# Design review: a minibinder for leucyl/phenylalanyl-tRNA--protein transferase

The starting design was a 90-residue minibinder set against a patch of loops on the leucyl/phenylalanyl-tRNA--protein transferase of Schleiferiaceae. All structures and binding effects described here came from computational prediction, and none was measured in a laboratory.

Target sequence: MSGQNSEATSIFPYPKQEHPGDYPVFVGGELSPVVLIDAYRHGYFPWYEPGTTIQWWSPDPRMVLFPEKVHVSHSMRAVFHKGHFQRTQNQAFEKVISQCALVKRPGQEGTWIGRDIMRAYIRLHRMGIAHSFETWLDGRLVGGFYGVWLGQVFFGESMFSLEANASKFALISACRHWASTGEIQLIDCQMSTSHLRSMGAEEISRSEFIELLKKWVG

Starting binder sequence: MMDPDELFKKFLKIAIKYAIFGSFEGGFLIVKNVEEFLKELEELGIKYEKLEDGRYEVEFPLSPKAPLINVYPPEMAEEKIKEYKERFKR

Folding the sequences together gives this model.
């Protein structure tokens, strides 16, 4: 973060160790690219109900996935062997984030991905910062995920699956590629879920997560 | 009285509803419609004090190290946002 945007890059301090992480650290502001990049770089992400004030979160512990630790079950080995899914990157970002916005989540009325989030992340995509990974079946988009890519860290935002295993196919494919190339050393999953844990994600302390951000994003 | 966890959640909803900008970790909030905001806090039994500089000290601990929240009216927003940004300029 040098050069022309230096006066805007100091919005988010690293979170204090004593913040419990179970309520937002900051509220308000805007979803501009400068603000979003600064937030991710310091361990924050926006997560709030559409139409309400922006909330900036930094959970403790933080759920992460190291690409080389992704779990590939016997059933997923069969999916890869069958070869019916095709994968791409950045071919359908708008469709991917739109499908993620339609996913129903337990305990929530509606989606957290509203018009403002969608518009902001499409803008990040056009800047080469947000990326999507797609799973296709017979030319139909049937699964995928998107996130923010800074340095060697991928901040996973959301995924969807319209066919069994479609999102897993995209994620495992990306992890295998990243493990072989070193392009991504860490996937930020933000909050713990049993689904991500079953795929090899693990909880680390926020302090450890921040140290990894300093190492791999700078 | 109300369960402390339930009171915290209600306070958080009110704070988010009125916030222009804030840092719960930093112990401050800039709110729109300060009079309405304070009225909702009073309905929850939350105490506050108006200070000479025009801010309100709200007695509600968000963390062990920030037992009070400084609440600023909208006319102080530009100044306080600028101050906050300067603290973290690098």
């Amino acid at each position: 973060m040098s050069g022309q945007n230096s006066e805007a890059t100091s919005i988010f301090p690293y979170p204090k160790q004593e913040h419990p992480g179970d309520y937002p650290v900051f509220v308000g502001g805007e979803l501009s690219p400068v603000v979003l990049i600064d937030a991710y770089r310091h361990g924050y992400f926006p997560w709030y109900e559409p139409g309400t004030t922006i909330q900036w979160w930094s959970p403790d512990p933080r759920m992460v996935l190291f690409p080389e630790k992704v779990h590939v079950s016997h059933s997923m080995r069969a999916v890869f062997h069958k070869g019916h899914f095709q994968r791409t990157q950045n071919q359908a970002f708008e469709k991917v984030i739109s499908q993620c916005a339609l996913v129903k989540r337990p305990g929530q009325e509606g989606t957290w991905i509203g018009r403002d989030i969608m518009r902001a992340y499409i803008r990040l995509h056009r800047m080469g910062i947000a990326h999507s990974f797609e799973t296709w079946l017979d030319g139909r988009l049937v699964g995928g995920f998107y996130g923010v890519w800074l340095g060697q860290v991928f901040f996973g935002e959301s995924m969807f699956s319209l066919e069994a295993n479609a999102s897993k196919f995209a994620l495992i494919s990306a992890c295998r590629h990243w493990a072989s190339t070193g392009e991504i050393q860490l996937i930020d999953c933000q909050m713990s879920t049993s689904h991500l844990r079953s795929m090899g994600a693990e909880e680390i302390s926020r302090s450890e997560f921040i140290e990894l951000l300093k190492k791999w994003v700078g | 009285m109300m369960d402390p966890d339930e009171l915290f959640k209600k306070f958080l909803k009110i704070a988010i509803k009125y916030a222009i900008f804030g840092s719960f970790e930093g112990g401050f909030l800039i709110v729109k419609n300060v009079e309405e905001f304070l009225k909702e806090l009073e309905e929850l039994g939350i105490k506050y004090e108006k200070l000479e500089d025009g801010r309100y000290e709200v007695e509600f601990p968000l963390s062990p190290k920030a037992p009070l929240i400084n609440v600023y009216p909208p006319e102080m927003a530009e100044e306080k946002i600028k101050e906050y940004k300067e603290r973290f300029k690098r």

The binder's first helix laid F8 against target Y23 and L12 against target P24, while I16 touched target Q55 and made a backbone hydrogen bond to target T53. In the middle, binder A19 and S23 rested on target V27 and F26, respectively. Binder G22 and F24 paired their backbones with target V27 and V25, and F24 also touched target Y23, P24 and V27.

Binder E25 lay among target P15, K16, H19 and V25, hydrogen bonding to the K16 backbone, and binder K65 formed a salt bridge with target E18. From the third helix, Y84 met target F26, and F88 met target S10 and P13.

## Step 1: R55S and F88L

Together, R55S and F88L were predicted to improve binding over the starting design. Binder position 55, in the fourth strand, had no lasting contact with the target as either residue. In the third helix, L88 kept the contact with target P13 but exchanged S10 for I11, which binder K85 now reached too.

The smaller leucine may have fitted this nonpolar surface better than a rigid ring, though its effect was not separated from that of R55S. Both replacements were carried forward in the current lead.

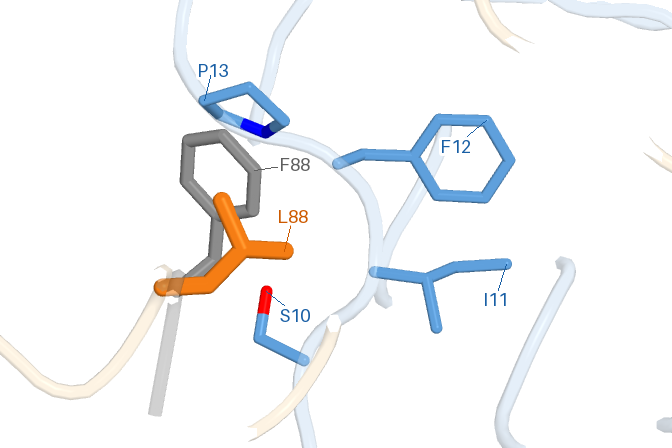
F88L beside target S10, I11, F12 and P13, with the old side chain gray, the new one orange and the target's residues blue. In every panel, a dashed line is a polar contact in that particular model; the text goes by what most predictions agree on, which may be fewer bonds.

## Step 2: E25R

E25R was predicted to impair binding severely. In the current lead, this loop glutamate touched target K16, H19 and V25 and hydrogen bonded to K16. With arginine, the binder could not be placed reliably. A longer, positive side chain was probably a poor match for a site bordered by lysine and histidine, and E25 stayed.

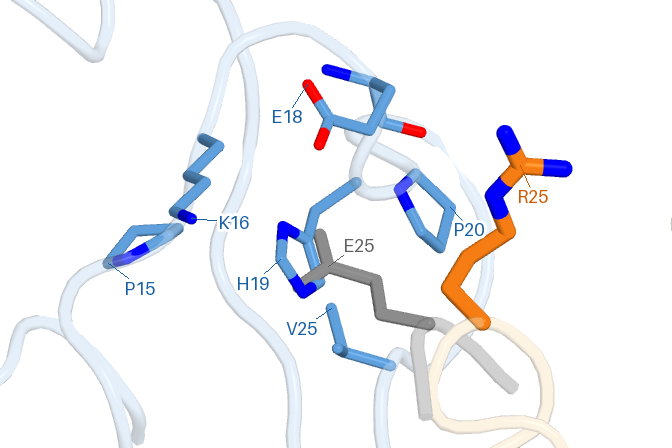
E25R with target P15, K16, E18, H19, P20 and V25.

## Step 3: F8V

Predicted binding fell sharply with F8V. The phenylalanine in the binder's first helix had rested against target Y23, and the variant yielded no dependable arrangement of the complex. Valine was probably too short to replace that aromatic contact, and it also suits helices less well. F8 was retained.

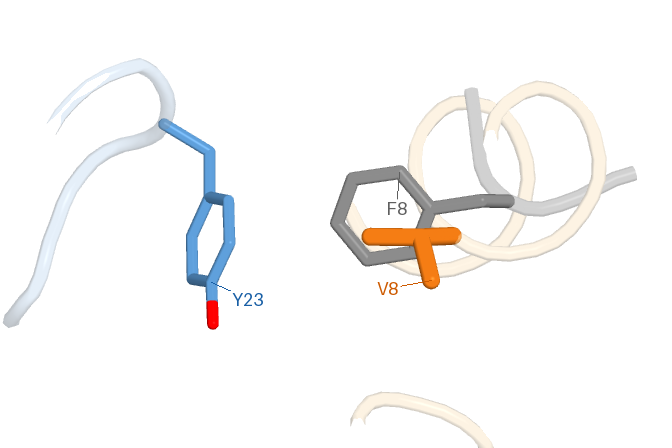
F8V next to target Y23.

## Step 4: D5N, E36K and P74D

The combination of D5N, E36K and P74D was predicted to be helpful. The positions lay in the binder's first, second and third helices, respectively, and none engaged the target consistently before or after, so contacts did not explain the gain. Altered surface charge or the removal of a helical proline might have contributed, but no replacement was tested alone. All three entered the current lead.

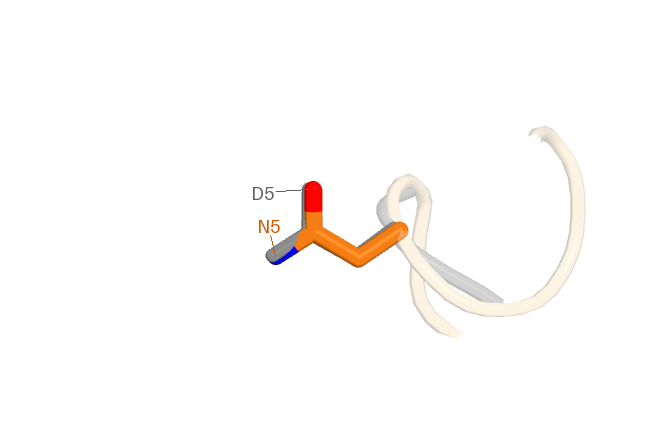
D5N, with no target residue near enough to be drawn.

## Step 5: E25V

E25V was predicted to destabilize the complex greatly. Valine still touched target H19 and V25 and reached P20, but it lost the contacts with P15 and K16, including the hydrogen bonds to K16.

Taken with E25R, this suggested that the site favored glutamate's combination of reach, negative charge and hydrogen bond acceptors. Neither a positive nor a small nonpolar side chain had substituted for it, and the current lead was unchanged.

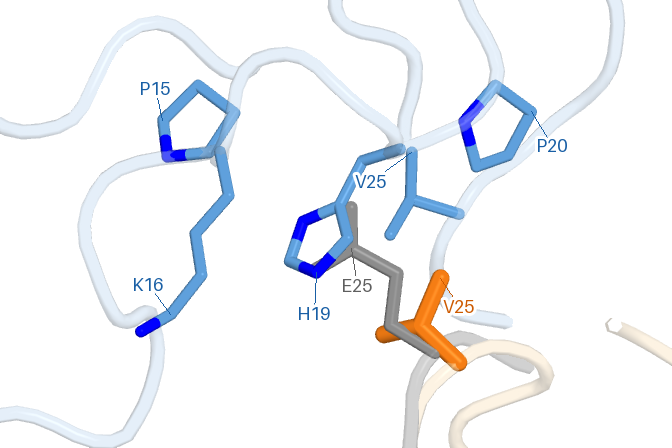
E25V among target P15, K16, H19, P20 and V25.

## Step 6: L12Y and A19S

Pairing L12Y with A19S was predicted to be very harmful. In the current lead, L12 in the first helix touched target Y23, and A19 in the following loop touched target V27. The variant had no trustworthy docked position.

Tyrosine may have crowded the helix, or serine may have put a hydroxyl against a nonpolar surface. The pair did not show which mattered, and both were dropped.

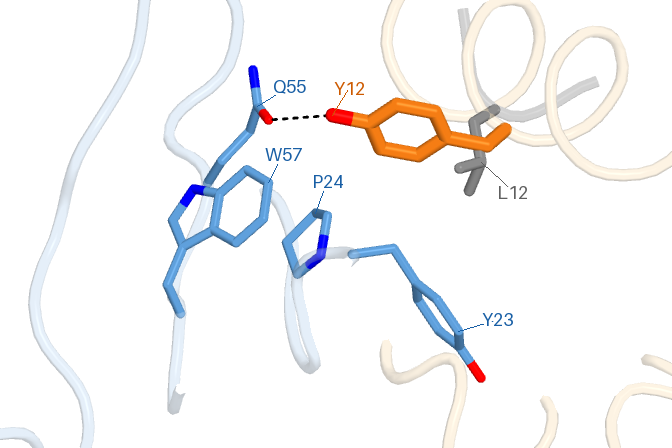
L12Y with target Y23, P24, Q55 and W57.

## Step 7: K17H, I20F and K85N

With K17H, I20F and K85N, predicted binding was heavily reduced. Binder K17, in the first helix, had only grazed target T53. I20, in the first strand, had paired its backbone with target G29, and K85, in the third helix, had lain against target T9 and I11.

The variant's placement was too uncertain to interpret. A ring at position 20 could have disturbed the backbone pairing, and the short asparagine could have fallen short of target I11, but neither idea was tested separately. None of the three was kept.

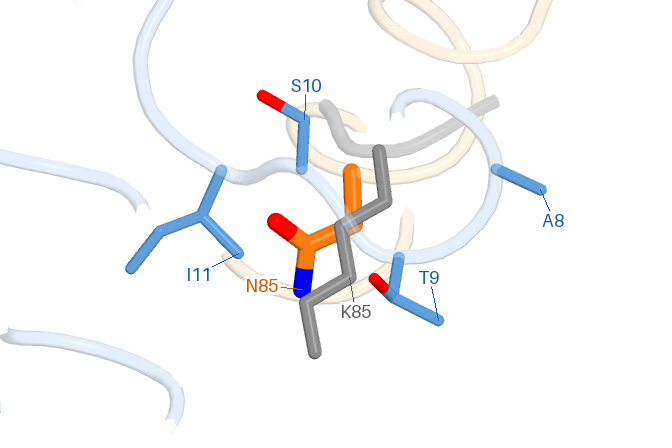
K85N near target A8, T9, S10 and I11.

## Step 8: G26E

G26E was predicted to stabilize the complex substantially. The glycine in this binder loop had made no persistent contact, whereas glutamate lay against target F26. The neighboring residues shifted as well. Binder S23 gained a hydrogen bond to the backbone of target V25, while binder F24 lost its backbone bond to that residue and its contact with target V27. Binder E25 no longer touched target P15.

Glutamate's methylene groups could cover part of the aromatic ring while leaving its charge exposed, and replacing glycine may have steadied the loop. Nearby target K16 might also have favored an acid, although no salt bridge was seen. G26E joined the current lead.

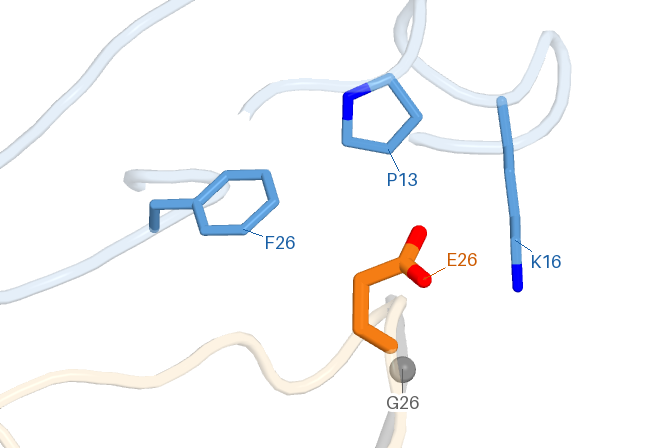
G26E alongside target P13, K16 and F26.

## Step 9: L51K

L51K left predicted binding essentially unchanged. Neither side chain at this position in the binder's third strand engaged the target, which probably explained why a new charge was tolerated. The current lead kept L51.

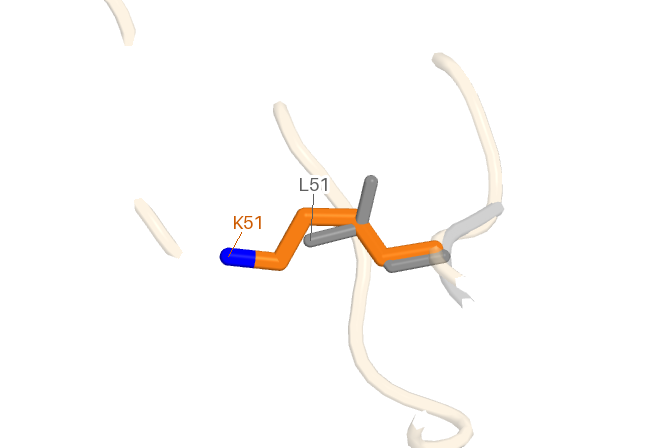
L51K, with no target residue within drawing range.

## Step 10: K17F, I20A and S23T

K17F, I20A and S23T together were predicted to impair binding strongly. Each position kept its own contacts: F17 brushed target T53, A20 paired with the target G29 backbone, and T23 touched target F26 while bonding to the V25 backbone.

The losses appeared elsewhere. Binder L12 left target P24, binder E26 left target F26, and binder Y84 left target I11, while binder F24 regained target V27. A smaller residue at 20 or a branched one at 23 may have shifted how the binder sat, but no single cause could be assigned. The set was discarded.

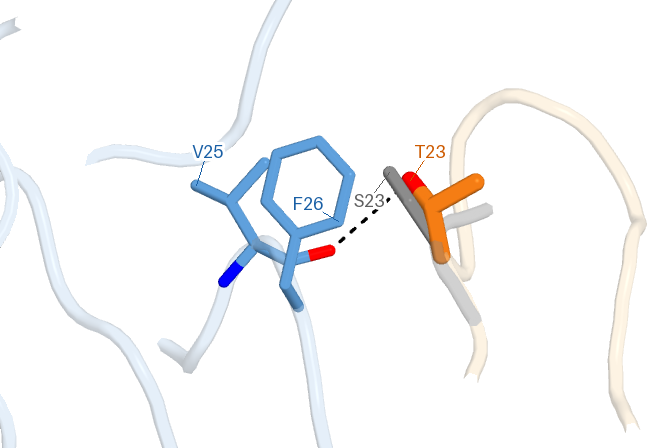
S23T beside target V25 and F26.

## Step 11: L88Y

A large drop in predicted binding followed L88Y. Leucine had touched both target I11 and P13, whereas tyrosine reached only P13. Binder F24 recovered its backbone bond to target V25, and binder E25 its contact with target P15, without making up for the loss.

Like the original phenylalanine, tyrosine missed target I11, which suggested that a branched aliphatic side chain fitted here better than an aromatic one. L88 remained.

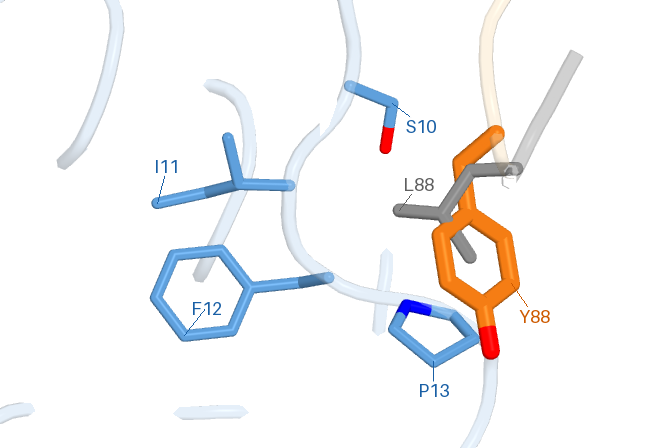
L88Y with target S10, I11, F12 and P13.

## Step 12: F21E and S23D

The double replacement F21E and S23D was predicted to be highly destabilizing. In the binder's first strand, F21 had bridged target I11 and F26, while S23 had touched target F26 and bonded to the target V25 backbone. No reliable complex emerged for the variant.

Burying two carboxylates against nonpolar side chains and backbone would probably be costly, though their separate effects were unknown. Neither was adopted.

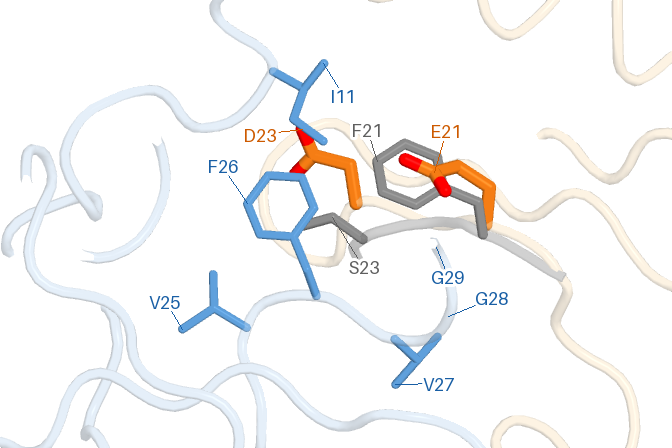
F21E and S23D, laid onto the earlier design's pose, with target I11, V25, F26, V27, G28 and G29.

## Step 13: E26I

E26I greatly reduced predicted binding. Although more hydrophobic, isoleucine did not keep glutamate's contact with target F26. Binder F21 also lost that ring, and binder S23 lost its bond to the target V25 backbone. Binder F24 instead paired with target V25 and touched P24, while binder L12 moved from target P24 to Y23.

This partly reversed the rearrangement seen with G26E. Simply having a side chain was evidently not enough, and branching near the backbone or loss of the charge may have disfavored the loop's shape. E26 was kept.

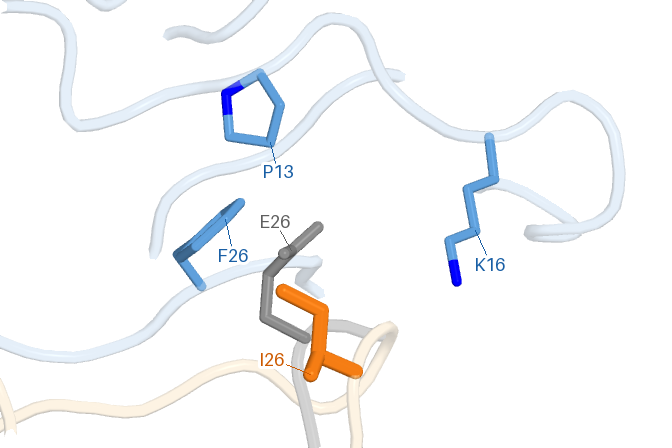
E26I near target P13, K16 and F26.

## Step 14: L12F

On its own, L12F was predicted to be markedly harmful. Phenylalanine still met target P24, but binder A19 lost target V27 and formed a backbone hydrogen bond to target T53 instead.

The larger ring may have displaced the end of the first helix. That reading also fitted the earlier variant containing L12Y, and the current lead retained leucine.

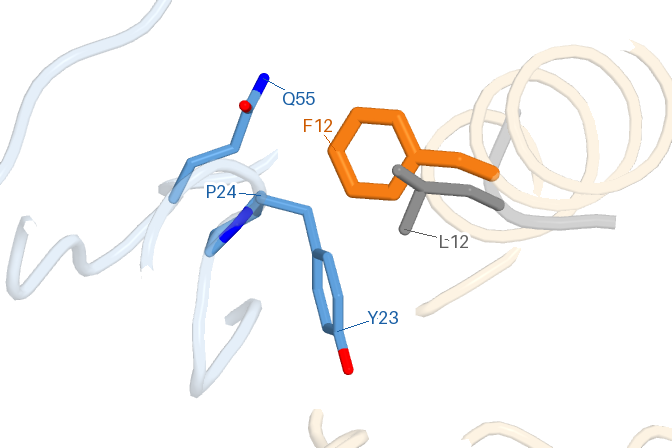
L12F with target Y23, P24 and Q55.

## Step 15: S23V

S23V was predicted to weaken the complex considerably. Valine still touched target F26 but had no hydroxyl to bond with the target V25 backbone. Binder I20 lost its pairing with target G29, and binder F21 lost both target I11 and F26. New contacts from binder L12, A19 and F24, to target Y23, T53 and P24 respectively, did not compensate.

Serine's hydroxyl and small size probably both helped seat the strand, since the variant containing threonine had kept the bond and still fared poorly, albeit with two other replacements. S23 stayed.

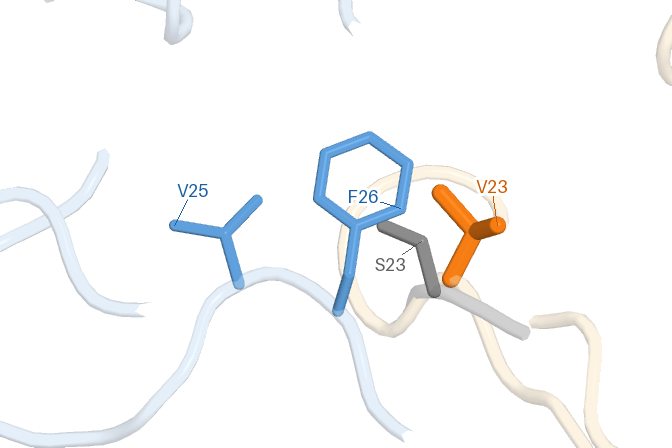
S23V against target V25 and F26.

## The final design

The best design was the one reached in step 8, carrying D5N, G26E, E36K, R55S, P74D and F88L. Its predicted binding was much improved over the start, and its interface was modelled with confidence.

Final binder sequence: MMDPNELFKKFLKIAIKYAIFGSFEEGFLIVKNVEKFLKELEELGIKYEKLEDGSYEVEFPLSPKAPLINVYPDEMAEEKIKEYKERLKR

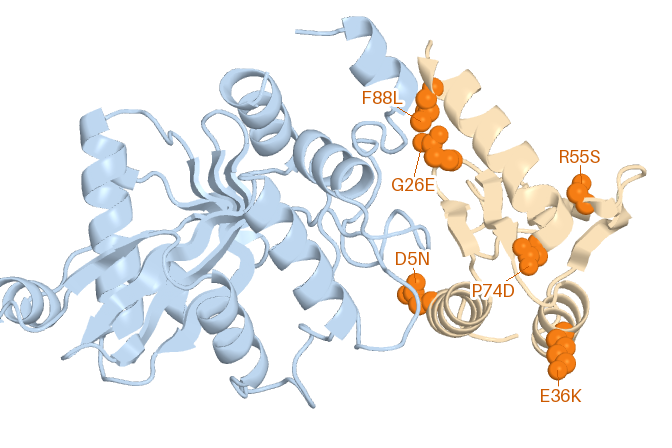
The whole final complex, with the target pale blue, the binder pale orange and the side chains that differ from the start as orange spheres.

## What this target wants from a binder

The predictions favored a central strand that satisfied the target's exposed backbone, with binder I20 bonded to target G29, G22 to target V27, and a small serine at 23 to target V25. The following loop did best with two glutamates. Binder E25 hydrogen bonded to target K16 and Y23 beside H19, and binder E26 lay against target F26.

Around this center, the favored contacts were largely nonpolar. On one side were an aromatic F8 against target Y23, a medium-sized L12 against target P24, I16 against target T53 and Q55, and a small A19 against target V27. On the other, binder F21 and Y84 both spanned target I11 and F26, with Y84 also bonding to the I11 backbone. Binder K85 reached target I11, and an aliphatic L88 covered target I11 and P13.

The predictions argued against valine at binder positions 8, 23 or 25, arginine at 25, isoleucine at 26, and aromatic rings at 12 or 88. Evidence against acids at 21 and 23, or changes at 17, 19, 20 and 85, came only from combined replacements and was less specific. Positions away from the interface offered more freedom, while added bulk or hydrophobicity within it was no dependable route to better predicted binding.